# Editing a minibinder against molybdopterin synthase

How can one small protein match a surface where oily and aromatic side chains lie among charged ones? Covering nonpolar groups is generally favorable, but taking water away from a charge is costly unless a partner replaces it. This site on the molybdopterin synthase catalytic subunit from Gammaproteobacteria poses that problem. All structures and binding effects here are computed predictions, not experimental findings.

Target sequence: MHETRIVVGPAPFSVGEEYSWLAARDEDGAVVTFTGKVRNHNLGDSVKALTLEHYPGMTEKALAEIVAKARSRWPLGRVTVIHRVGELWPGDEIVFVGVTSAHRSSAFDAGQFIMDYLKTRAPFWKREATPEGDRWVEARDSDQQLAKRW

Starting binder: SREEIFEKFILLLKYFKNNPDADEKELYEAYMRLFDYSKIDERFEKLRDEFLEVINEFMAKKGLRRIRY

Each step edits the parent sequence, meaning the best binder so far.

## Step 1: K25E and L64D

Problem: Is the K25E/L64D variant predicted to bind more strongly than the parent sequence?

Solution: No, far more weakly. Binder L64 rests against target E53 and R127. Aspartate pairs with the arginine but puts negative charge beside the glutamate, a plausible penalty. Binder E25 gains fuller contact with target Y55. Neither edit can be blamed alone, and both are dropped.

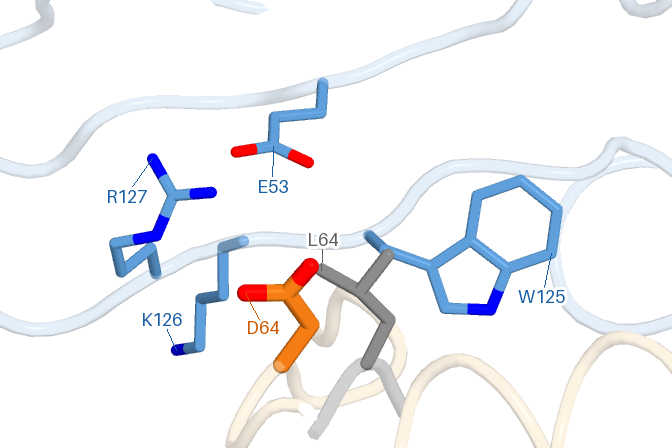
L64D near target E53, W125, K126 and R127, with the old side chain gray, the new one orange and target residues blue. Here and below, any dashes link polar atoms that lie close in one sampled model; some don't hold up in repeat predictions, and the text doesn't count them.

## Step 2: N56D and I67F

Problem: Does N56D/I67F represent an improvement in predicted binding?

Solution: Yes, an improvement, and both edits are kept. Binder position 56 still hydrogen-bonds to target W125. Position 67 keeps its backbone bond to target F124 and now reaches target L50 and I94. The larger ring may fill this nonpolar patch better, though its effect is not isolated.

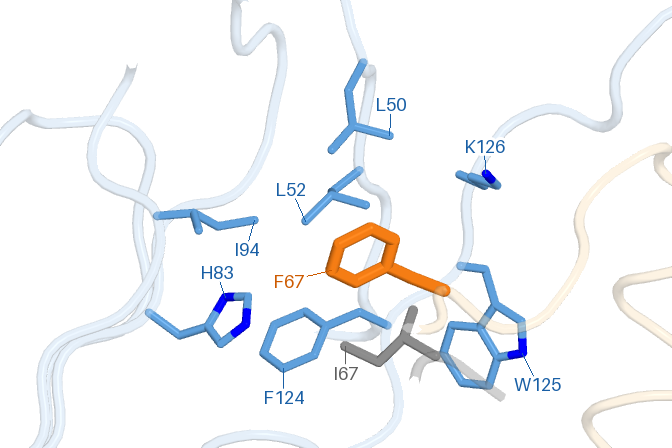
I67F among target L50, L52, H83, I94, F124, W125 and K126.

## Step 3: L34T

Problem: Could you help me understand how L34T affects target recognition?

Solution: Predicted recognition suffers, so leucine stays. Neither side chain touches the target consistently, leaving no direct explanation. Threonine branches close to the backbone and may unsettle the binder's second helix.

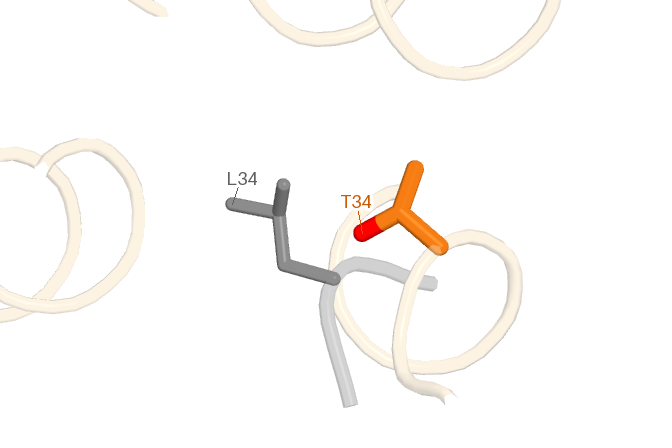
L34T, with no target residue close enough to draw.

## Step 4: L64G

Problem: Say what L64G does to the interaction.

Solution: It loosens the modelled interaction and is dropped. Glycine gives up leucine's contacts with target E53 and R127, only grazing target K126. Lost packing and a more flexible binder strand are both plausible causes.

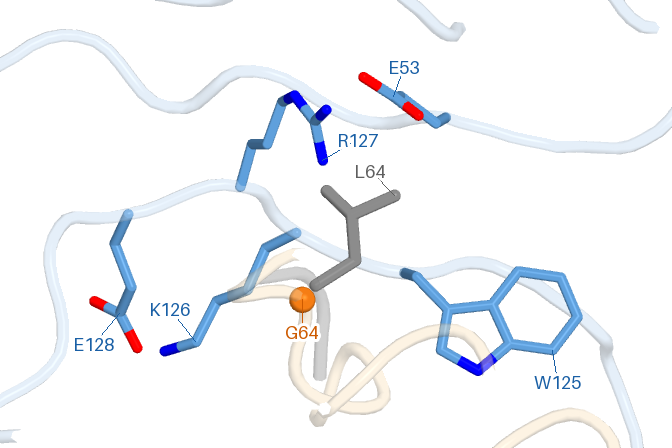
L64G near target E53, W125, K126, R127 and E128.

## Step 5: D56E and R65Q

Problem: True or false: D56E with R65Q would boost predicted affinity.

Solution: False; it goes down, and neither edit stays. Binder E56 touches target W125 without aspartate's hydrogen bond. Binder Q65 keeps the backbone bond to target K126 but offers no positive charge beside target E128. Either change could matter.

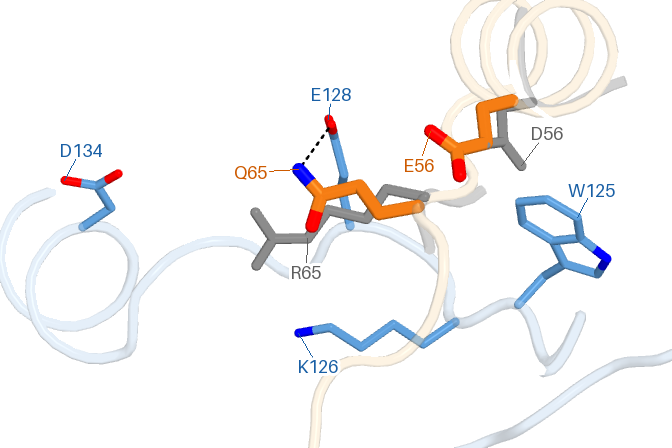
R65Q and D56E near target W125, K126, E128 and D134.

## Step 6: F35H

Problem: Is the F35H variant a stronger predicted binder than the parent sequence?

Solution: No, weaker, so it is set aside. From the second helix, binder F35 lies against target K61, A62 and E65. Histidine loses the alanine contact, and its polar ring probably suits that spot less well.

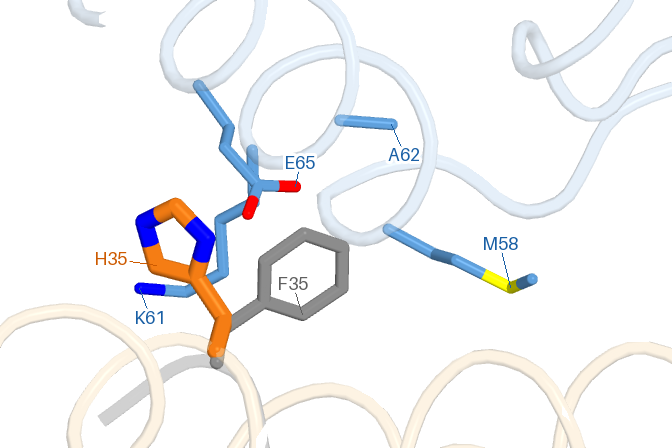
F35H beside target M58, K61, A62 and E65.

## Step 7: Y69H

Problem: Does Y69H improve computed binding?

Solution: No; it is neither better nor worse, and tyrosine stays. At the binder's tail, histidine preserves the hydrogen bond to target H83 and contacts with target L118 and K119. Also touching target F124 brings no evident benefit.

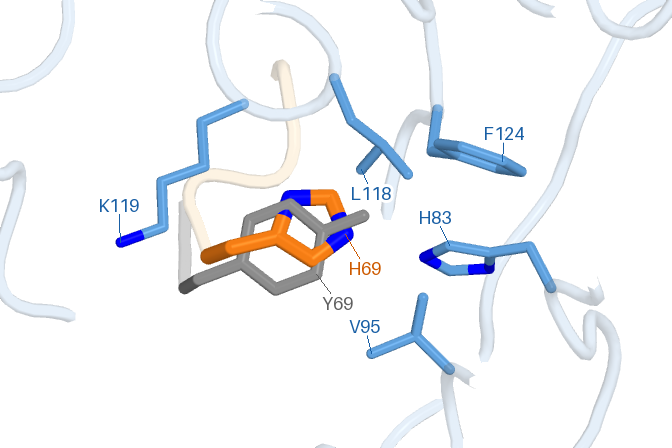
Y69H among target H83, V95, L118, K119 and F124.

## Step 8: Y28V

Problem: I wonder what Y28V does to recognition of the target.

Solution: Predicted recognition improves, and the edit is carried forward. Valine, in the second helix, touches target Y55 and M58 as tyrosine does, while binder I55 gains contact with that methionine. The smaller side chain may let the helices settle more snugly.

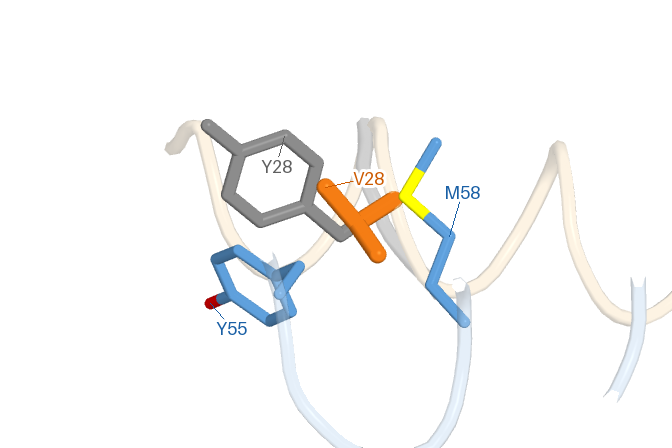
Y28V beside target Y55 and M58.

## Step 9: Y69Q

Problem: Say what Y69Q does to the interaction.

Solution: Nothing notable; the predicted interaction holds, and the parent sequence stands. Like tyrosine, glutamine hydrogen-bonds to target H83 and touches target L118 and K119, suggesting that a ring is optional here.

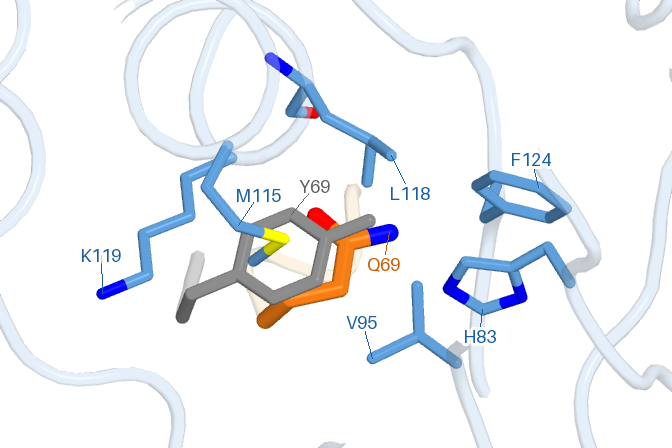
Y69Q among target H83, V95, M115, L118, K119 and F124.

## Step 10: V28A and D56P

Problem: True or false: V28A with D56P would raise computed affinity.

Solution: False; it falls, and both are discarded. Alanine still meets target Y55 but no longer reaches target M58. Proline loses the hydrogen bond to target W125 and may distort the binder's third helix. Their effects cannot be separated.

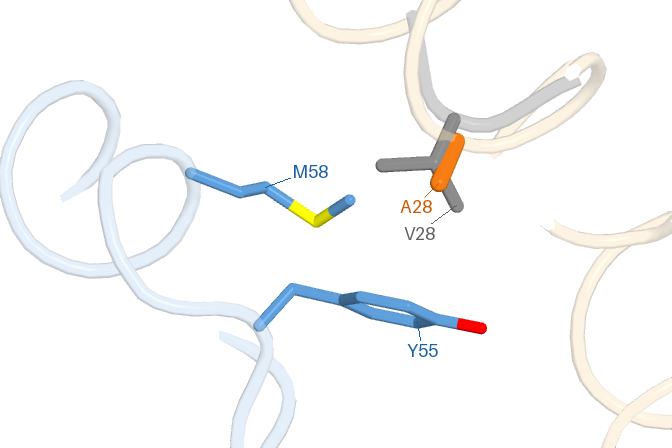
V28A beside target Y55 and M58.

## Step 11: E45F

Problem: Is the E45F variant expected to bind more strongly than the parent sequence?

Solution: No, more weakly, so glutamate stays. Binder E45, in the third helix, forms salt bridges with target K69 and R121, whereas phenylalanine merely leans on the lysine. Losing those pairs apparently outweighs relieving repulsion from target E65.

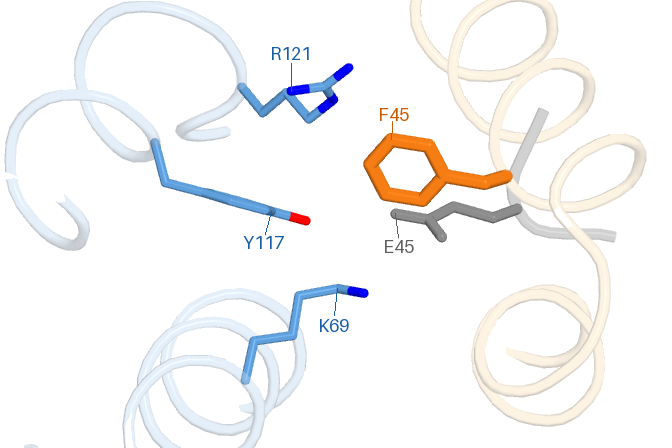
E45F near target K69, Y117 and R121.

## Step 12: R66A

Problem: Does R66A represent an improvement in modelled binding?

Solution: No; it is about level, and the edit is not kept. Binder R66 hydrogen-bonds to the backbone of target T120 and A122 and lies against target W125. Alanine only brushes target F124 and W125, so arginine's contacts seem dispensable.

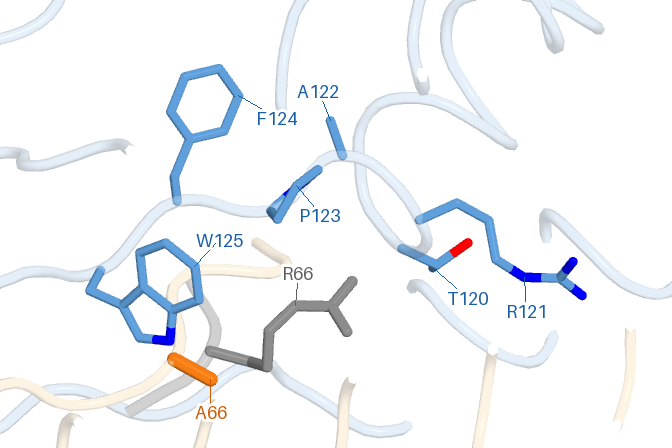
R66A alongside target residues T120 through W125.

## Step 13: F35L

Problem: Help me understand the effect of F35L on recognition.

Solution: Predicted recognition improves, and leucine joins the parent sequence. It preserves the contacts with target K61, A62 and E65. Nearby, binder D36 gains a salt bridge to target K61, and binder S38 gains hydrogen bonds to target E65 and K69, although binder E45 loses its bridge to target R121. A smaller nonpolar group may help its neighbors approach.

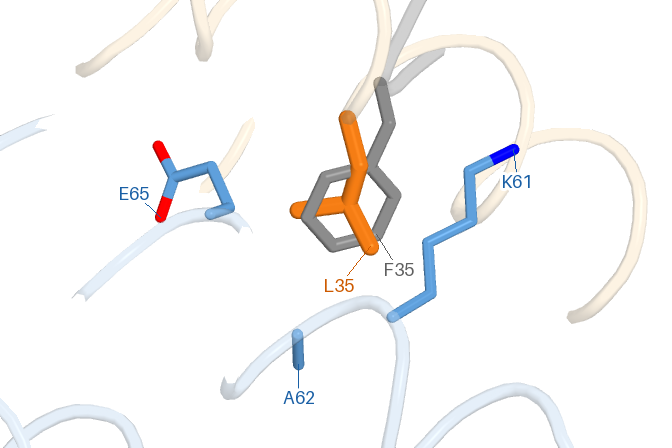
F35L beside target K61, A62 and E65.

## Step 14: L34T

Problem: Say what L34T does to the interaction in this new parent sequence.

Solution: It again loosens the predicted interaction and is dropped. Position 34 still makes no lasting target contact, but binder S38 loses its bond to target K69 and binder K39 leaves target A68. An indirect effect through the helix is plausible.

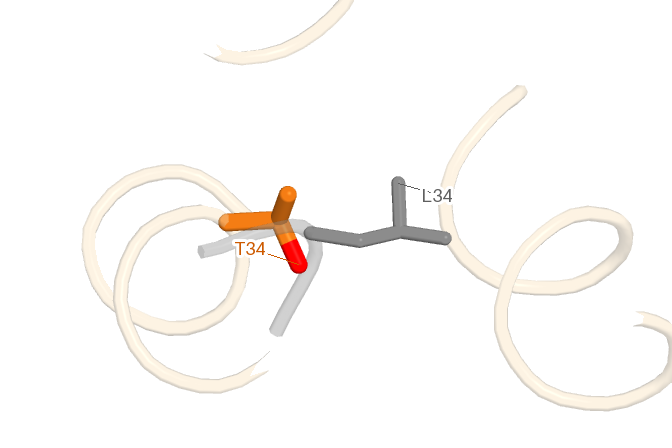
L34T, with no target residue near enough to show.

## Step 15: L64P and R65E

Problem: True or false: L64P with R65E would boost predicted affinity.

Solution: False; it drops sharply, and both are rejected. The binder shifts, with position 64 leaving target E53, K126 and R127 for target W136. Position 65 loses its backbone bond to target K126 and its salt bridge to target E128. Proline may disrupt strand pairing, and the charge reversal may add repulsion.

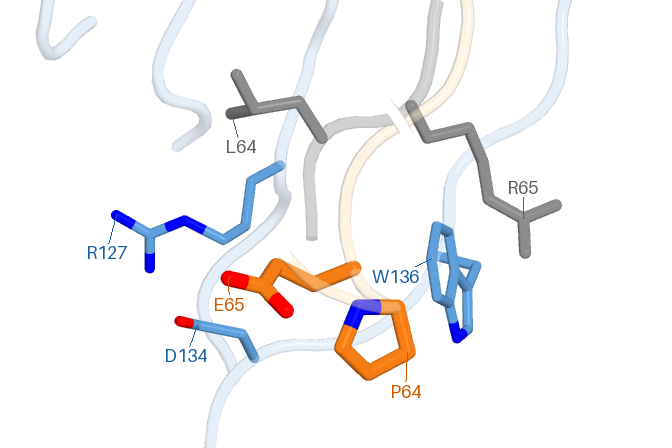
R65E and L64P near target R127, D134 and W136, with the old binder laid onto the new pose.

## Step 16: R66N

Problem: Is the R66N variant a stronger predicted binder than the parent sequence?

Solution: No, weaker, so arginine remains. Asparagine loses the bond to target T120 and only skims target F124, W125 and K126. Since alanine is tolerated in step 12, lost contacts alone do not explain this. Asparagine may suit the strand's backbone shape less well.

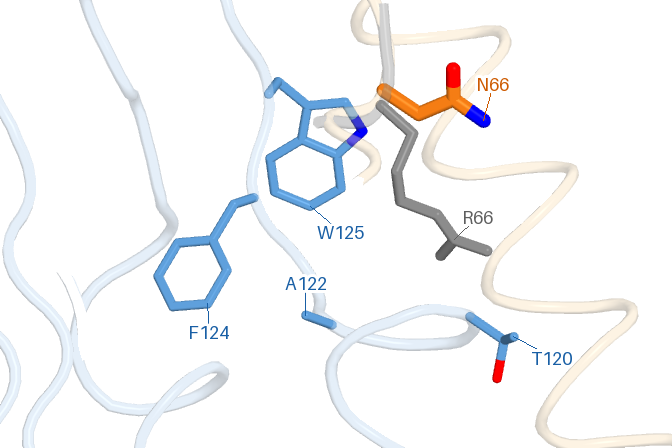
R66N near target T120, A122, F124 and W125.

## Step 17: L35K

Problem: Does L35K improve predicted binding?

Solution: No, it is a large regression, and leucine stays. Lysine forms a salt bridge with target E65 but gives up the packing across target K61, A62 and E65, and binder S38 loses its hydrogen bonds to the target. As with histidine, polarity seems a poor substitute for nonpolar fit.

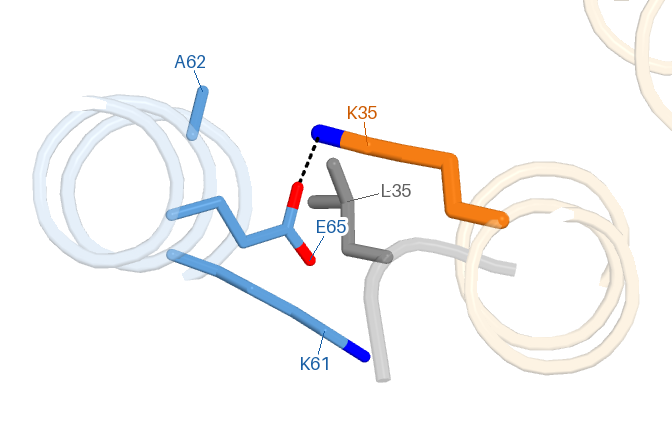
L35K beside target K61, A62 and E65.

## Step 18: I10K

Problem: Could you explain how I10K affects recognition?

Solution: Predicted recognition looks essentially the same, and the parent sequence stands. This position in the binder's first helix has no persistent target contact with either side chain, which probably explains its tolerance.

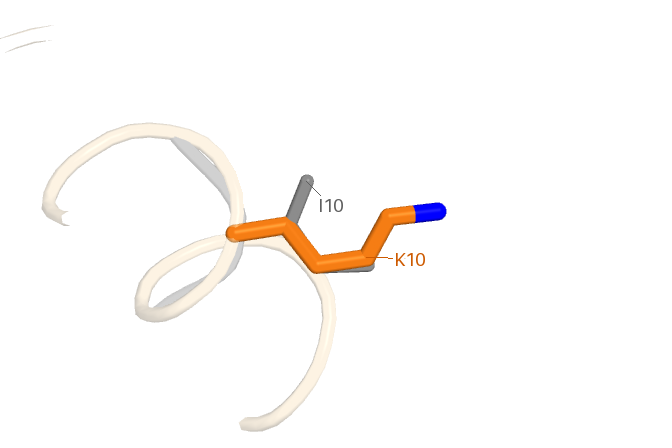
I10K, with no target residue within drawing range.

## What this target wants from a binder

The best design carries Y28V, F35L, N56D and I67F. It is predicted to bind far better than the starting binder, and its interface is modelled with confidence.

Final binder: SREEIFEKFILLLKYFKNNPDADEKELVEAYMRLLDYSKIDERFEKLRDEFLEVIDEFMAKKGLRRFRY

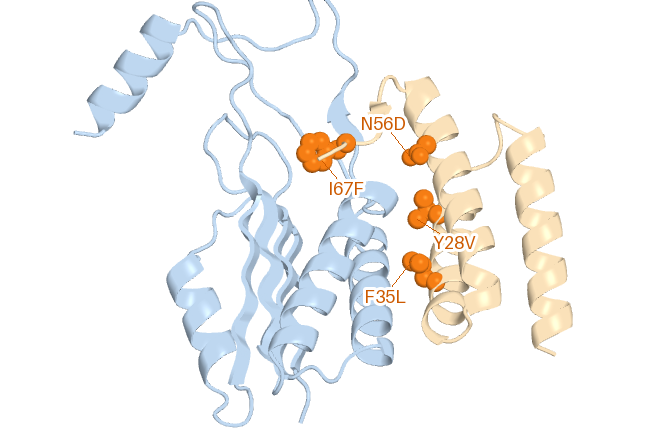
The final complex, with the target pale blue, the binder pale orange and side chains that differ from the start as orange spheres.

The predictions favor moderately sized nonpolar side chains on the binder's second helix: valine at 28 against target Y55 and M58, and leucine at 35 against target K61, A62 and E65. On the third helix, they favor glutamate at 45 facing target K69, and are consistent with a short hydrogen-bond acceptor at 56 for target W125.

Along the target's strand, the favored design preserves backbone pairing, with binder L64 against target E53 and R127, and binder R65 paired with target E128. Binder F67 reaches target L50 and I94, though its benefit is seen only together with N56D. Position 69 accepts tyrosine, histidine or glutamine, each bonding to target H83.

The predictions argue against histidine or lysine at binder position 35, threonine at 34, phenylalanine at 45, glycine at 64 and asparagine at 66. Proline at 56 or 64 and acidic residues at 64 or 65 also look risky, although each appears only alongside another edit.